The surface this antibody Fv covers is a compact patch of loop, flanked by strand and helix residues, on the POLO box domain of the serine/threonine-protein kinase PLK from Giardia intestinalis. It mixes aromatic and charged side chains.

Target sequence: FLKKWKLYDDGTLCLLFNTKVFQVNFADHSKVVVAHRSVTFMSEKREIYTYPSEYLKDDRFSFKELRRRVDRARKYYEIIKA

Starting Fv: VH: QVQLVQSGAEVKKPGASVKVSCKASGYTFTDYKLHWVRQAPGQGLEWMGYIDPDDGKAKYAQNFQDRVTMTRDTSISTAYMELSRLRSDDTAVYYCARGISPPWPQVAFGYWGQGTTVTVSS VL: DIVMSQSPSSLSASVGDRVTITCKSSQSLLYSVDGKNYLAWYQQKPGKSPKLLIYWASTRESGVPDRFSGSGSGTDFTLTISSLQPEDFATYYCQQSYSGYTFGQGTKLEIK

Structure prediction before any mutation:
Amino acid sequence: FLKKWKLYDDGTLCLLFNTKVFQVNFADHSKVVVAHRSVTFMSEKREIYTYPSEYLKDDRFSFKELRRRVDRARKYYEIIKA
Amino acid sequence: QVQLVQSGAEVKKPGASVKVSCKASGYTFTDYKLHWVRQAPGQGLEWMGYIDPDDGKAKYAQNFQDRVTMTRDTSISTAYMELSRLRSDDTAVYYCARGISPPWPQVAFGYWGQGTTVTVSS
Amino acid sequence: DIVMSQSPSSLSASVGDRVTITCKSSQSLLYSVDGKNYLAWYQQKPGKSPKLLIYWASTRESGVPDRFSGSGSGTDFTLTISSLQPEDFATYYCQQSYSGYTFGQGTKLEIK
Repeated sequence: FLKKWKLYDDGTLCLLFNTKVFQVNFADHSKVVVAHRSVTFMSEKREIYTYPSEYLKDDRFSFKELRRRVDRARKYYEIIKA
Repeated sequence: QVQLVQSGAEVKKPGASVKVSCKASGYTFTDYKLHWVRQAPGQGLEWMGYIDPDDGKAKYAQNFQDRVTMTRDTSISTAYMELSRLRSDDTAVYYCARGISPPWPQVAFGYWGQGTTVTVSS
Repeated sequence: DIVMSQSPSSLSASVGDRVTITCKSSQSLLYSVDGKNYLAWYQQKPGKSPKLLIYWASTRESGVPDRFSGSGSGTDFTLTISSLQPEDFATYYCQQSYSGYTFGQGTKLEIK
């Protein structure tokens, strides 16, 4: 179930689930979902990309937009979990 | 159209340094690491390292660690590889290369520069 | 460091032949997290840059003819050309990307 949520003034919506899954719906209608073993990005064109979470620590992984989105999501998560 | 265009051939003496450039076009320069691979005459391919153009950090192959420097200039979408204290066995063709698309781990080099011949002779 | 060994070092073949080139790694290239083998194959003609043929052991790069196929898993990998064409005479390299990036020493394919 949904544990916490916040809608920011810029239209960004953050969702924290009881499973510790964290979703950010960005103002441009793209989304990122950070789960225990995976990260998913949905573009504004509804293209869906899912990767193992280990890719985020892997220097071979070069999807910079995903990294920027995940980094932004982590900043929101630190604010909301408090 | 992804293109990697390298600087021209160089002739150097032992002990000198060489700096090879690689100008990228047809994609967002900061989204992909640029790798450097060399090939001595009649020999195979040898990976030298990469530069991450986003933050300017590099990773070098062990046997080049103390002689190679990789840099970039994001304003002109150009990466550089400088090899110092040149020896005759550094005579090779030097390539820049970029990983495959779409965005997943750069597991293979889908795009290559034309190569830059560096000759080190006494 | 992962050592990549190719065999044979060279071979001669005729147009229309089926050609097999092998590549062995000193460590497994299978990444358990994604189930992928981090192995690629390249073609290089004299005076030209390498051209990617196969990545993830068996995935053909866009624009590569279907006569090129890759197979294998773990430490043993094979590049097969099912019906050799005149433009296929070149040197072939395998490359691991599991830990760092290392190439095999190459296999020179000559016309005979």

Every binding verdict here, like every structure, is computed rather than measured. Binder residues are marked HC (heavy chain) or LC (light chain), and unmarked residues are the target's. Numbering is sequential along each chain.

Q: LC Y98, in CDR-L3, hydrogen bonds to R60 through its backbone. If Y were swapped to N at LC position 98, would the binder lose grip?

A: Yes, its predicted grip probably loosens, so the starting design stays. No reliable pose emerges, and the old backbone contact does not explain why the side chain matters.

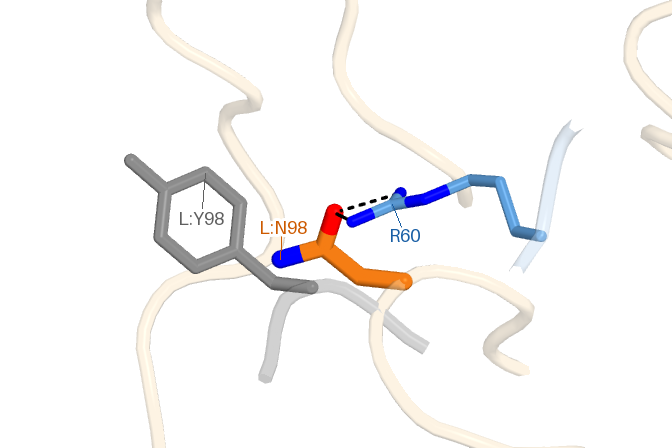
Y to N at LC position 98 near R60, with the old side chain gray, the new one orange and the target blue. Each close-up shows one of several predicted models, with close polar atoms joined by dashes; some don't hold up in repeat predictions, and the text doesn't count them.

Q: HC D31, in CDR-H1, rests against K64. Is the variant with D to W at position 31 worse at binding than the best design so far?

A: Yes, it is predicted to be worse. Its placement is uncertain, but a small acid plausibly suits the neighbouring lysine better than a bulky ring does.

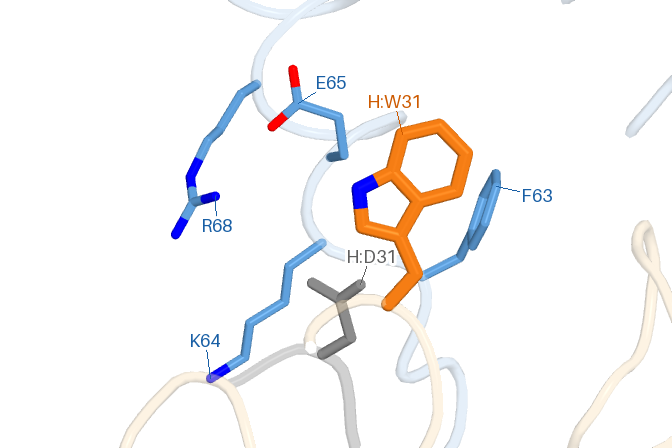
D to W at HC position 31, with F63, K64, E65 and R68.

Q: HC T30, in CDR-H1, only grazes K64. I'm deciding whether to order T to W at position 30. Does it bind better or worse?

A: Neither; predicted binding is about the same, and the swap is not kept. The tryptophan lies against R68, HC K33 gains a salt bridge with D59, and HC P103 meets Y49. LC S97 loses its backbone hydrogen bond to R60, which may offset those gains.

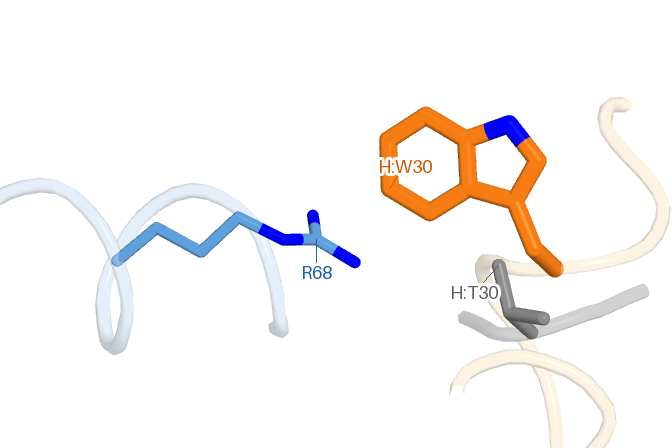
T to W at HC position 30, with R68.

Q: LC V33, in CDR-L1, sits against P52 and E54. Does V to Y at position 33 render the binder less effective?

A: Yes, less effective in the prediction. The variant cannot be placed confidently, though tyrosine may be too large for the space valine occupies.

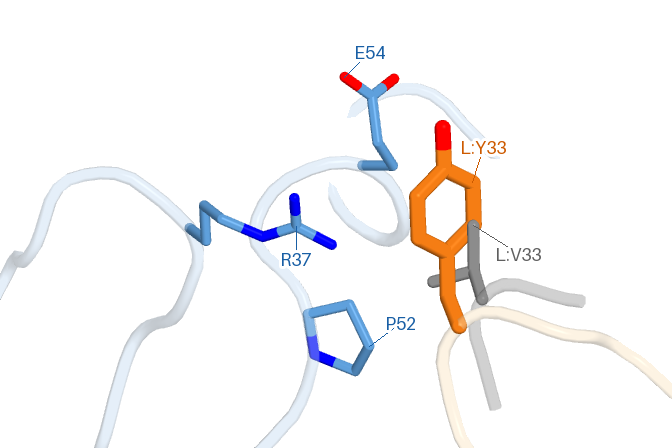
V to Y at LC position 33, with R37, P52 and E54.

Q: HC P103, in CDR-H3, contacts F63 and makes a backbone hydrogen bond to Y51. What's P to W at position 103 likely to do to binding?

A: The calculation says it will likely diminish it. With no dependable structure, one guess is that the broad, rigid indole fits poorly among the target's rings.

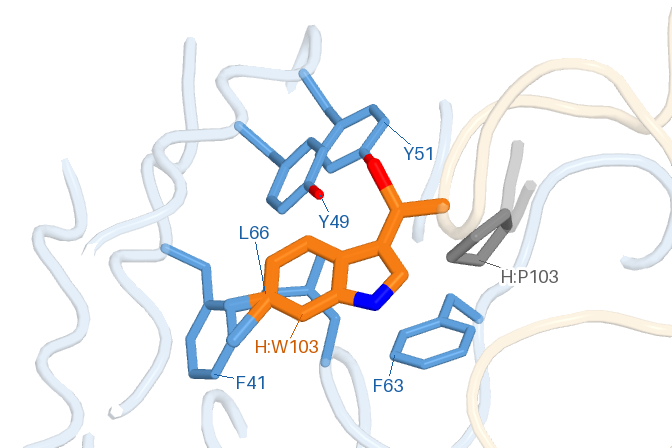
P to W at HC position 103, with F41, Y49, Y51, F63 and L66.

Q: LC D34, in CDR-L1, leans on Y55 and hydrogen bonds to it. Does D to V at position 34 disrupt association with the target?

A: Yes, modelled association is disrupted. The new contacts are unresolved, but valine's side chain cannot hydrogen bond, which could account for the loss.

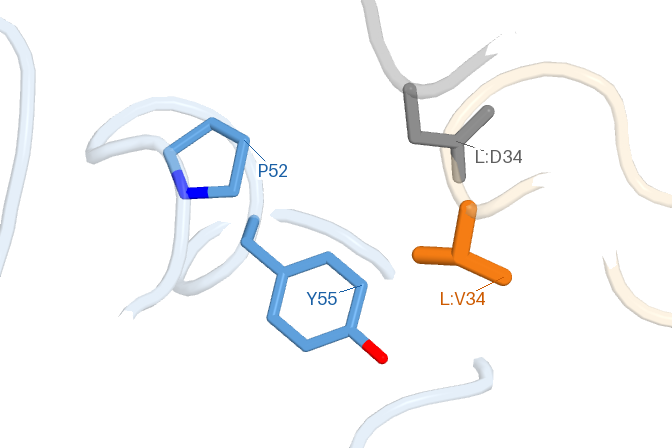
D to V at LC position 34, with P52 and Y55.

Q: LC Y101, in CDR-L3, just brushes R60. Would Y to W at position 101 loosen the binder's grip?

A: No, its predicted grip stays about the same, and the swap is set aside. The pose is uncertain; perhaps so marginal a contact tolerates either ring.

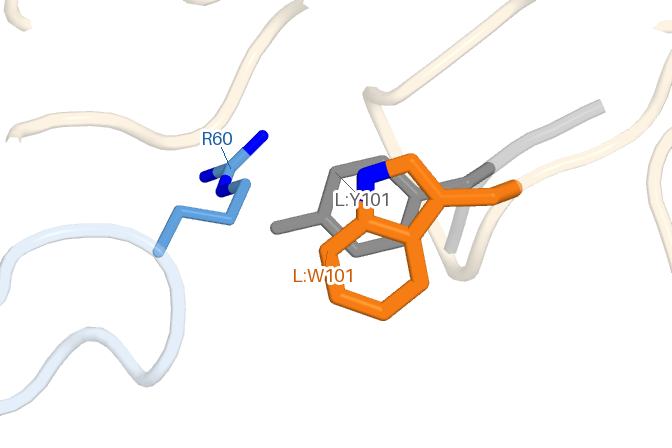
Y to W at LC position 101, with R60.

Q: HC Q106, in CDR-H3, touches S62 and shares a backbone-to-backbone hydrogen bond with R60. Is the variant with Q to Y at position 106 worse than the best design so far?

A: Yes, probably worse, as computed. No trustworthy pose shows why, although a stiff ring might crowd the closely approaching backbones.

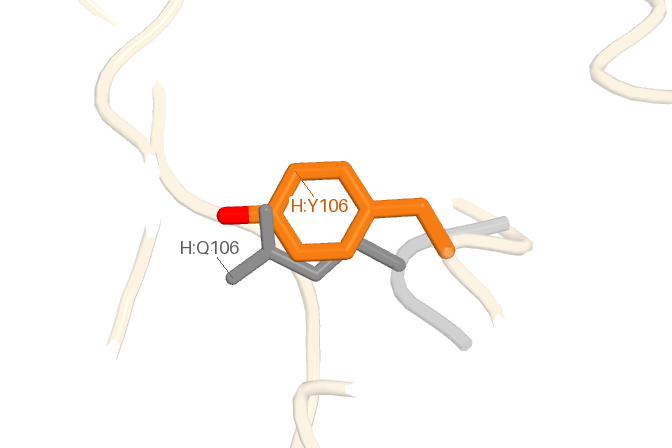
Q to Y at HC position 106, with the old binder laid onto the new pose and no target residue near enough to draw.

Q: LC S97, in CDR-L3, hydrogen bonds to R60 through its backbone. If I order S to E at position 97, should I expect better or worse binding?

A: Probably worse; predicted binding appears to drop. The geometry is unsettled. An acid near arginine sounds attractive, but the original bond uses the backbone, and a longer side chain may disturb it.

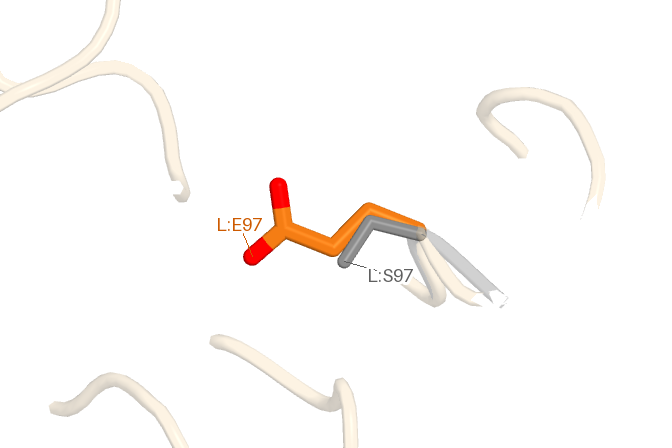
S to E at LC position 97, with the old binder overlaid on the new pose and no target residue within drawing range.

Q: HC Q106 still has its backbone bond to R60 and its contact with S62. Does Q to N at position 106 make the binder less effective?

A: No, it is predicted to be about equally effective, and glutamine stays. No firm pose is available, but a shorter amide is plausibly easier to accommodate here than tyrosine.

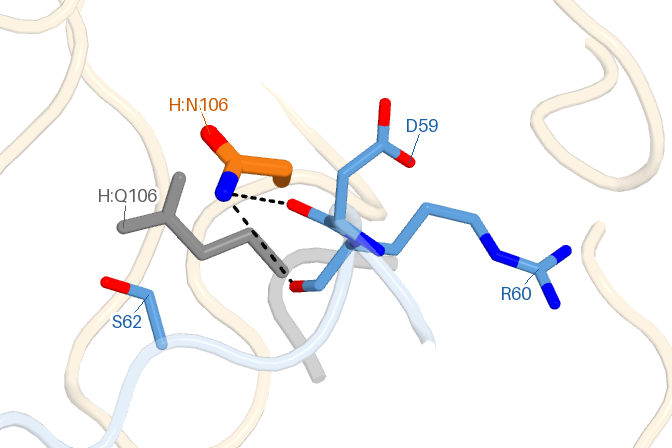
Q to N at HC position 106, with D59, R60 and S62.

Q: HC D52, in CDR-H2, forms a salt bridge with K64. What's D to Y at position 52 likely to do?

A: Likely nothing much to predicted binding, so the starting design remains the best design so far. Tyrosine cannot keep the salt bridge, and without a credible pose this tolerance goes unexplained.

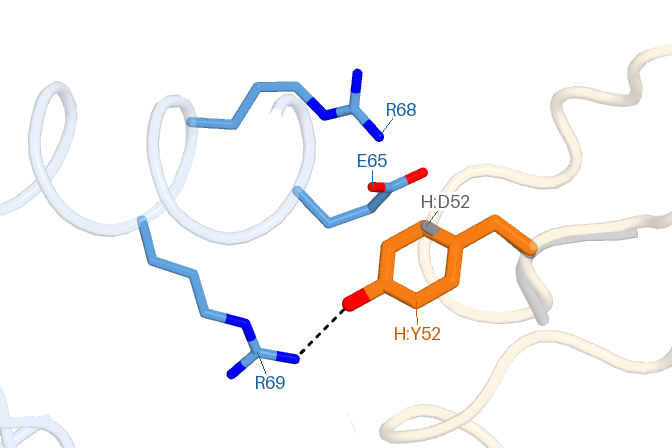
D to Y at HC position 52, with E65, R68 and R69, and the old binder superimposed on the new pose.

Q: HC W104, in CDR-H3, lightly touches Y51, R60, F61 and S62. Does W to H at position 104 disrupt association?

A: No, modelled association is promoted, and the swap is carried forward. Histidine skims R60, F61 and S62, while HC Q106 settles against R60 and HC K59 loses its salt bridge with D59. Shedding bulk that makes little contact may let the loop sit more comfortably.

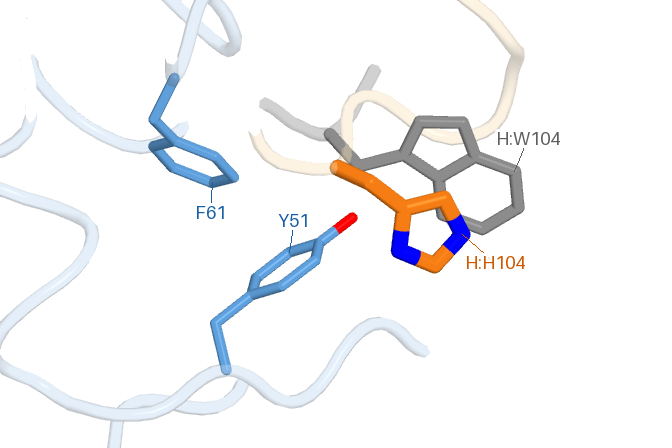
W to H at HC position 104, with Y51 and F61.

Q: With HC H104 in place, LC Y98 still bonds to R60 through its backbone. Would this design lose grip with Y to N at LC position 98?

A: No, its predicted grip tightens greatly, making this the best design so far. Asparagine keeps the backbone bond. HC D31 gains contact with K64, HC P102 meets F63, and HC P103 trades F63 for Y49. Meanwhile R60 loses its contact with HC P105 and its backbone bond with HC Q106.

The same swap is probably harmful in the starting design, so its value seems to depend on HC H104, perhaps because together they let CDR-H3 reseat.

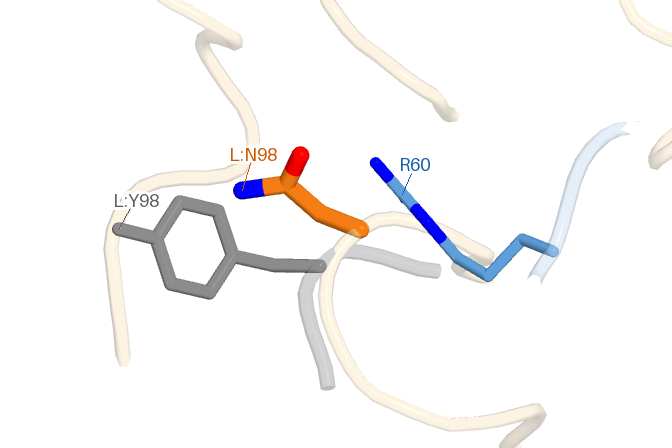
Y to N at LC position 98, with R60.

Q: HC P103 now lies against Y49 and Y51. Is the variant with P to L at position 103 worse at binding than the best design so far?

A: No, it is predicted to be better, and the swap is kept. Leucine nestles against Y49 and F63 and makes a backbone hydrogen bond to Y51. HC P102 gains a backbone-to-backbone bond with F63, HC P105 returns to R60, and HC K59 recovers its salt bridge with D59. HC D31 loses its contact with K64 and a salt bridge with R68, and HC D54 loses one with K64.

Leucine may fit the aromatic patch where tryptophan is too bulky, though the two swaps are made in different backgrounds.

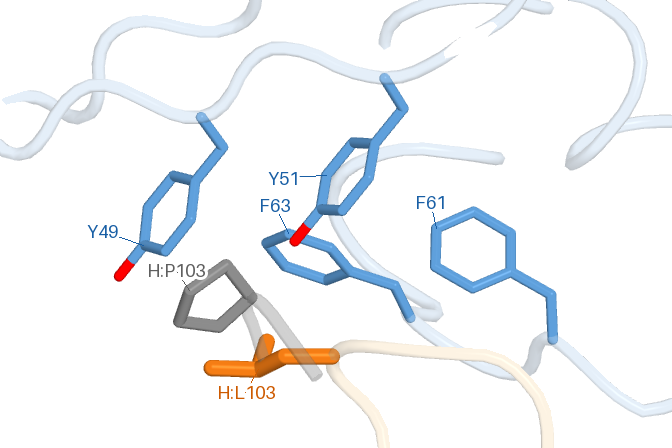
P to L at HC position 103, with Y49, Y51, F61 and F63.

The best design overall combines HC L103, HC H104 and LC N98. It is predicted to bind far better than the start, with a confidently modelled interface.

Final Fv: VH: QVQLVQSGAEVKKPGASVKVSCKASGYTFTDYKLHWVRQAPGQGLEWMGYIDPDDGKAKYAQNFQDRVTMTRDTSISTAYMELSRLRSDDTAVYYCARGISPLHPQVAFGYWGQGTTVTVSS VL: DIVMSQSPSSLSASVGDRVTITCKSSQSLLYSVDGKNYLAWYQQKPGKSPKLLIYWASTRESGVPDRFSGSGSGTDFTLTISSLQPEDFATYYCQQSNSGYTFGQGTKLEIK

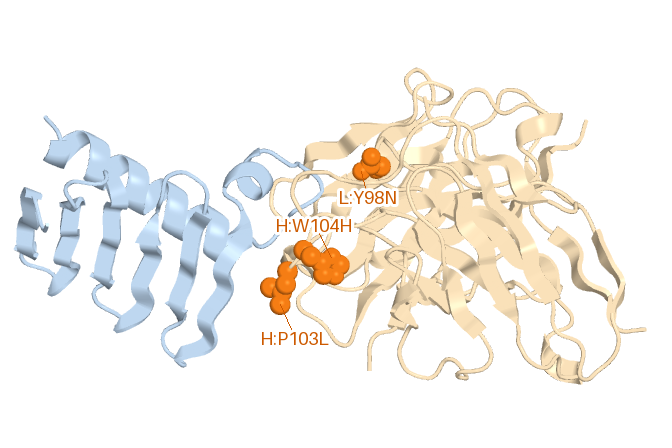
The final complex, with the target pale blue, the binder pale orange and side chains that differ from the start as orange spheres.

The predictions favor a CDR-H3 that meets the target's aromatics with moderately sized side chains: aliphatic HC L103 against Y49 and F63, histidine rather than tryptophan at HC position 104, and HC P105 against Y55, R60 and F61. They favor LC N98 when HC H104 accompanies it.

Around this core, HC K33 and HC K59 engage D59, and HC D52 pairs with K64, although tyrosine is tolerated there in the starting design. LC Y31, compact LC V33 and hydrogen-bonding LC D34 gather around Y55. R60 is held by LC Y38 and the backbones of LC S97 and HC Q106.

The predictions discourage tryptophan at HC positions 31 and 103, tyrosine at LC position 33 and valine at LC position 34, and probably also tyrosine at HC position 106 and glutamate at LC position 97.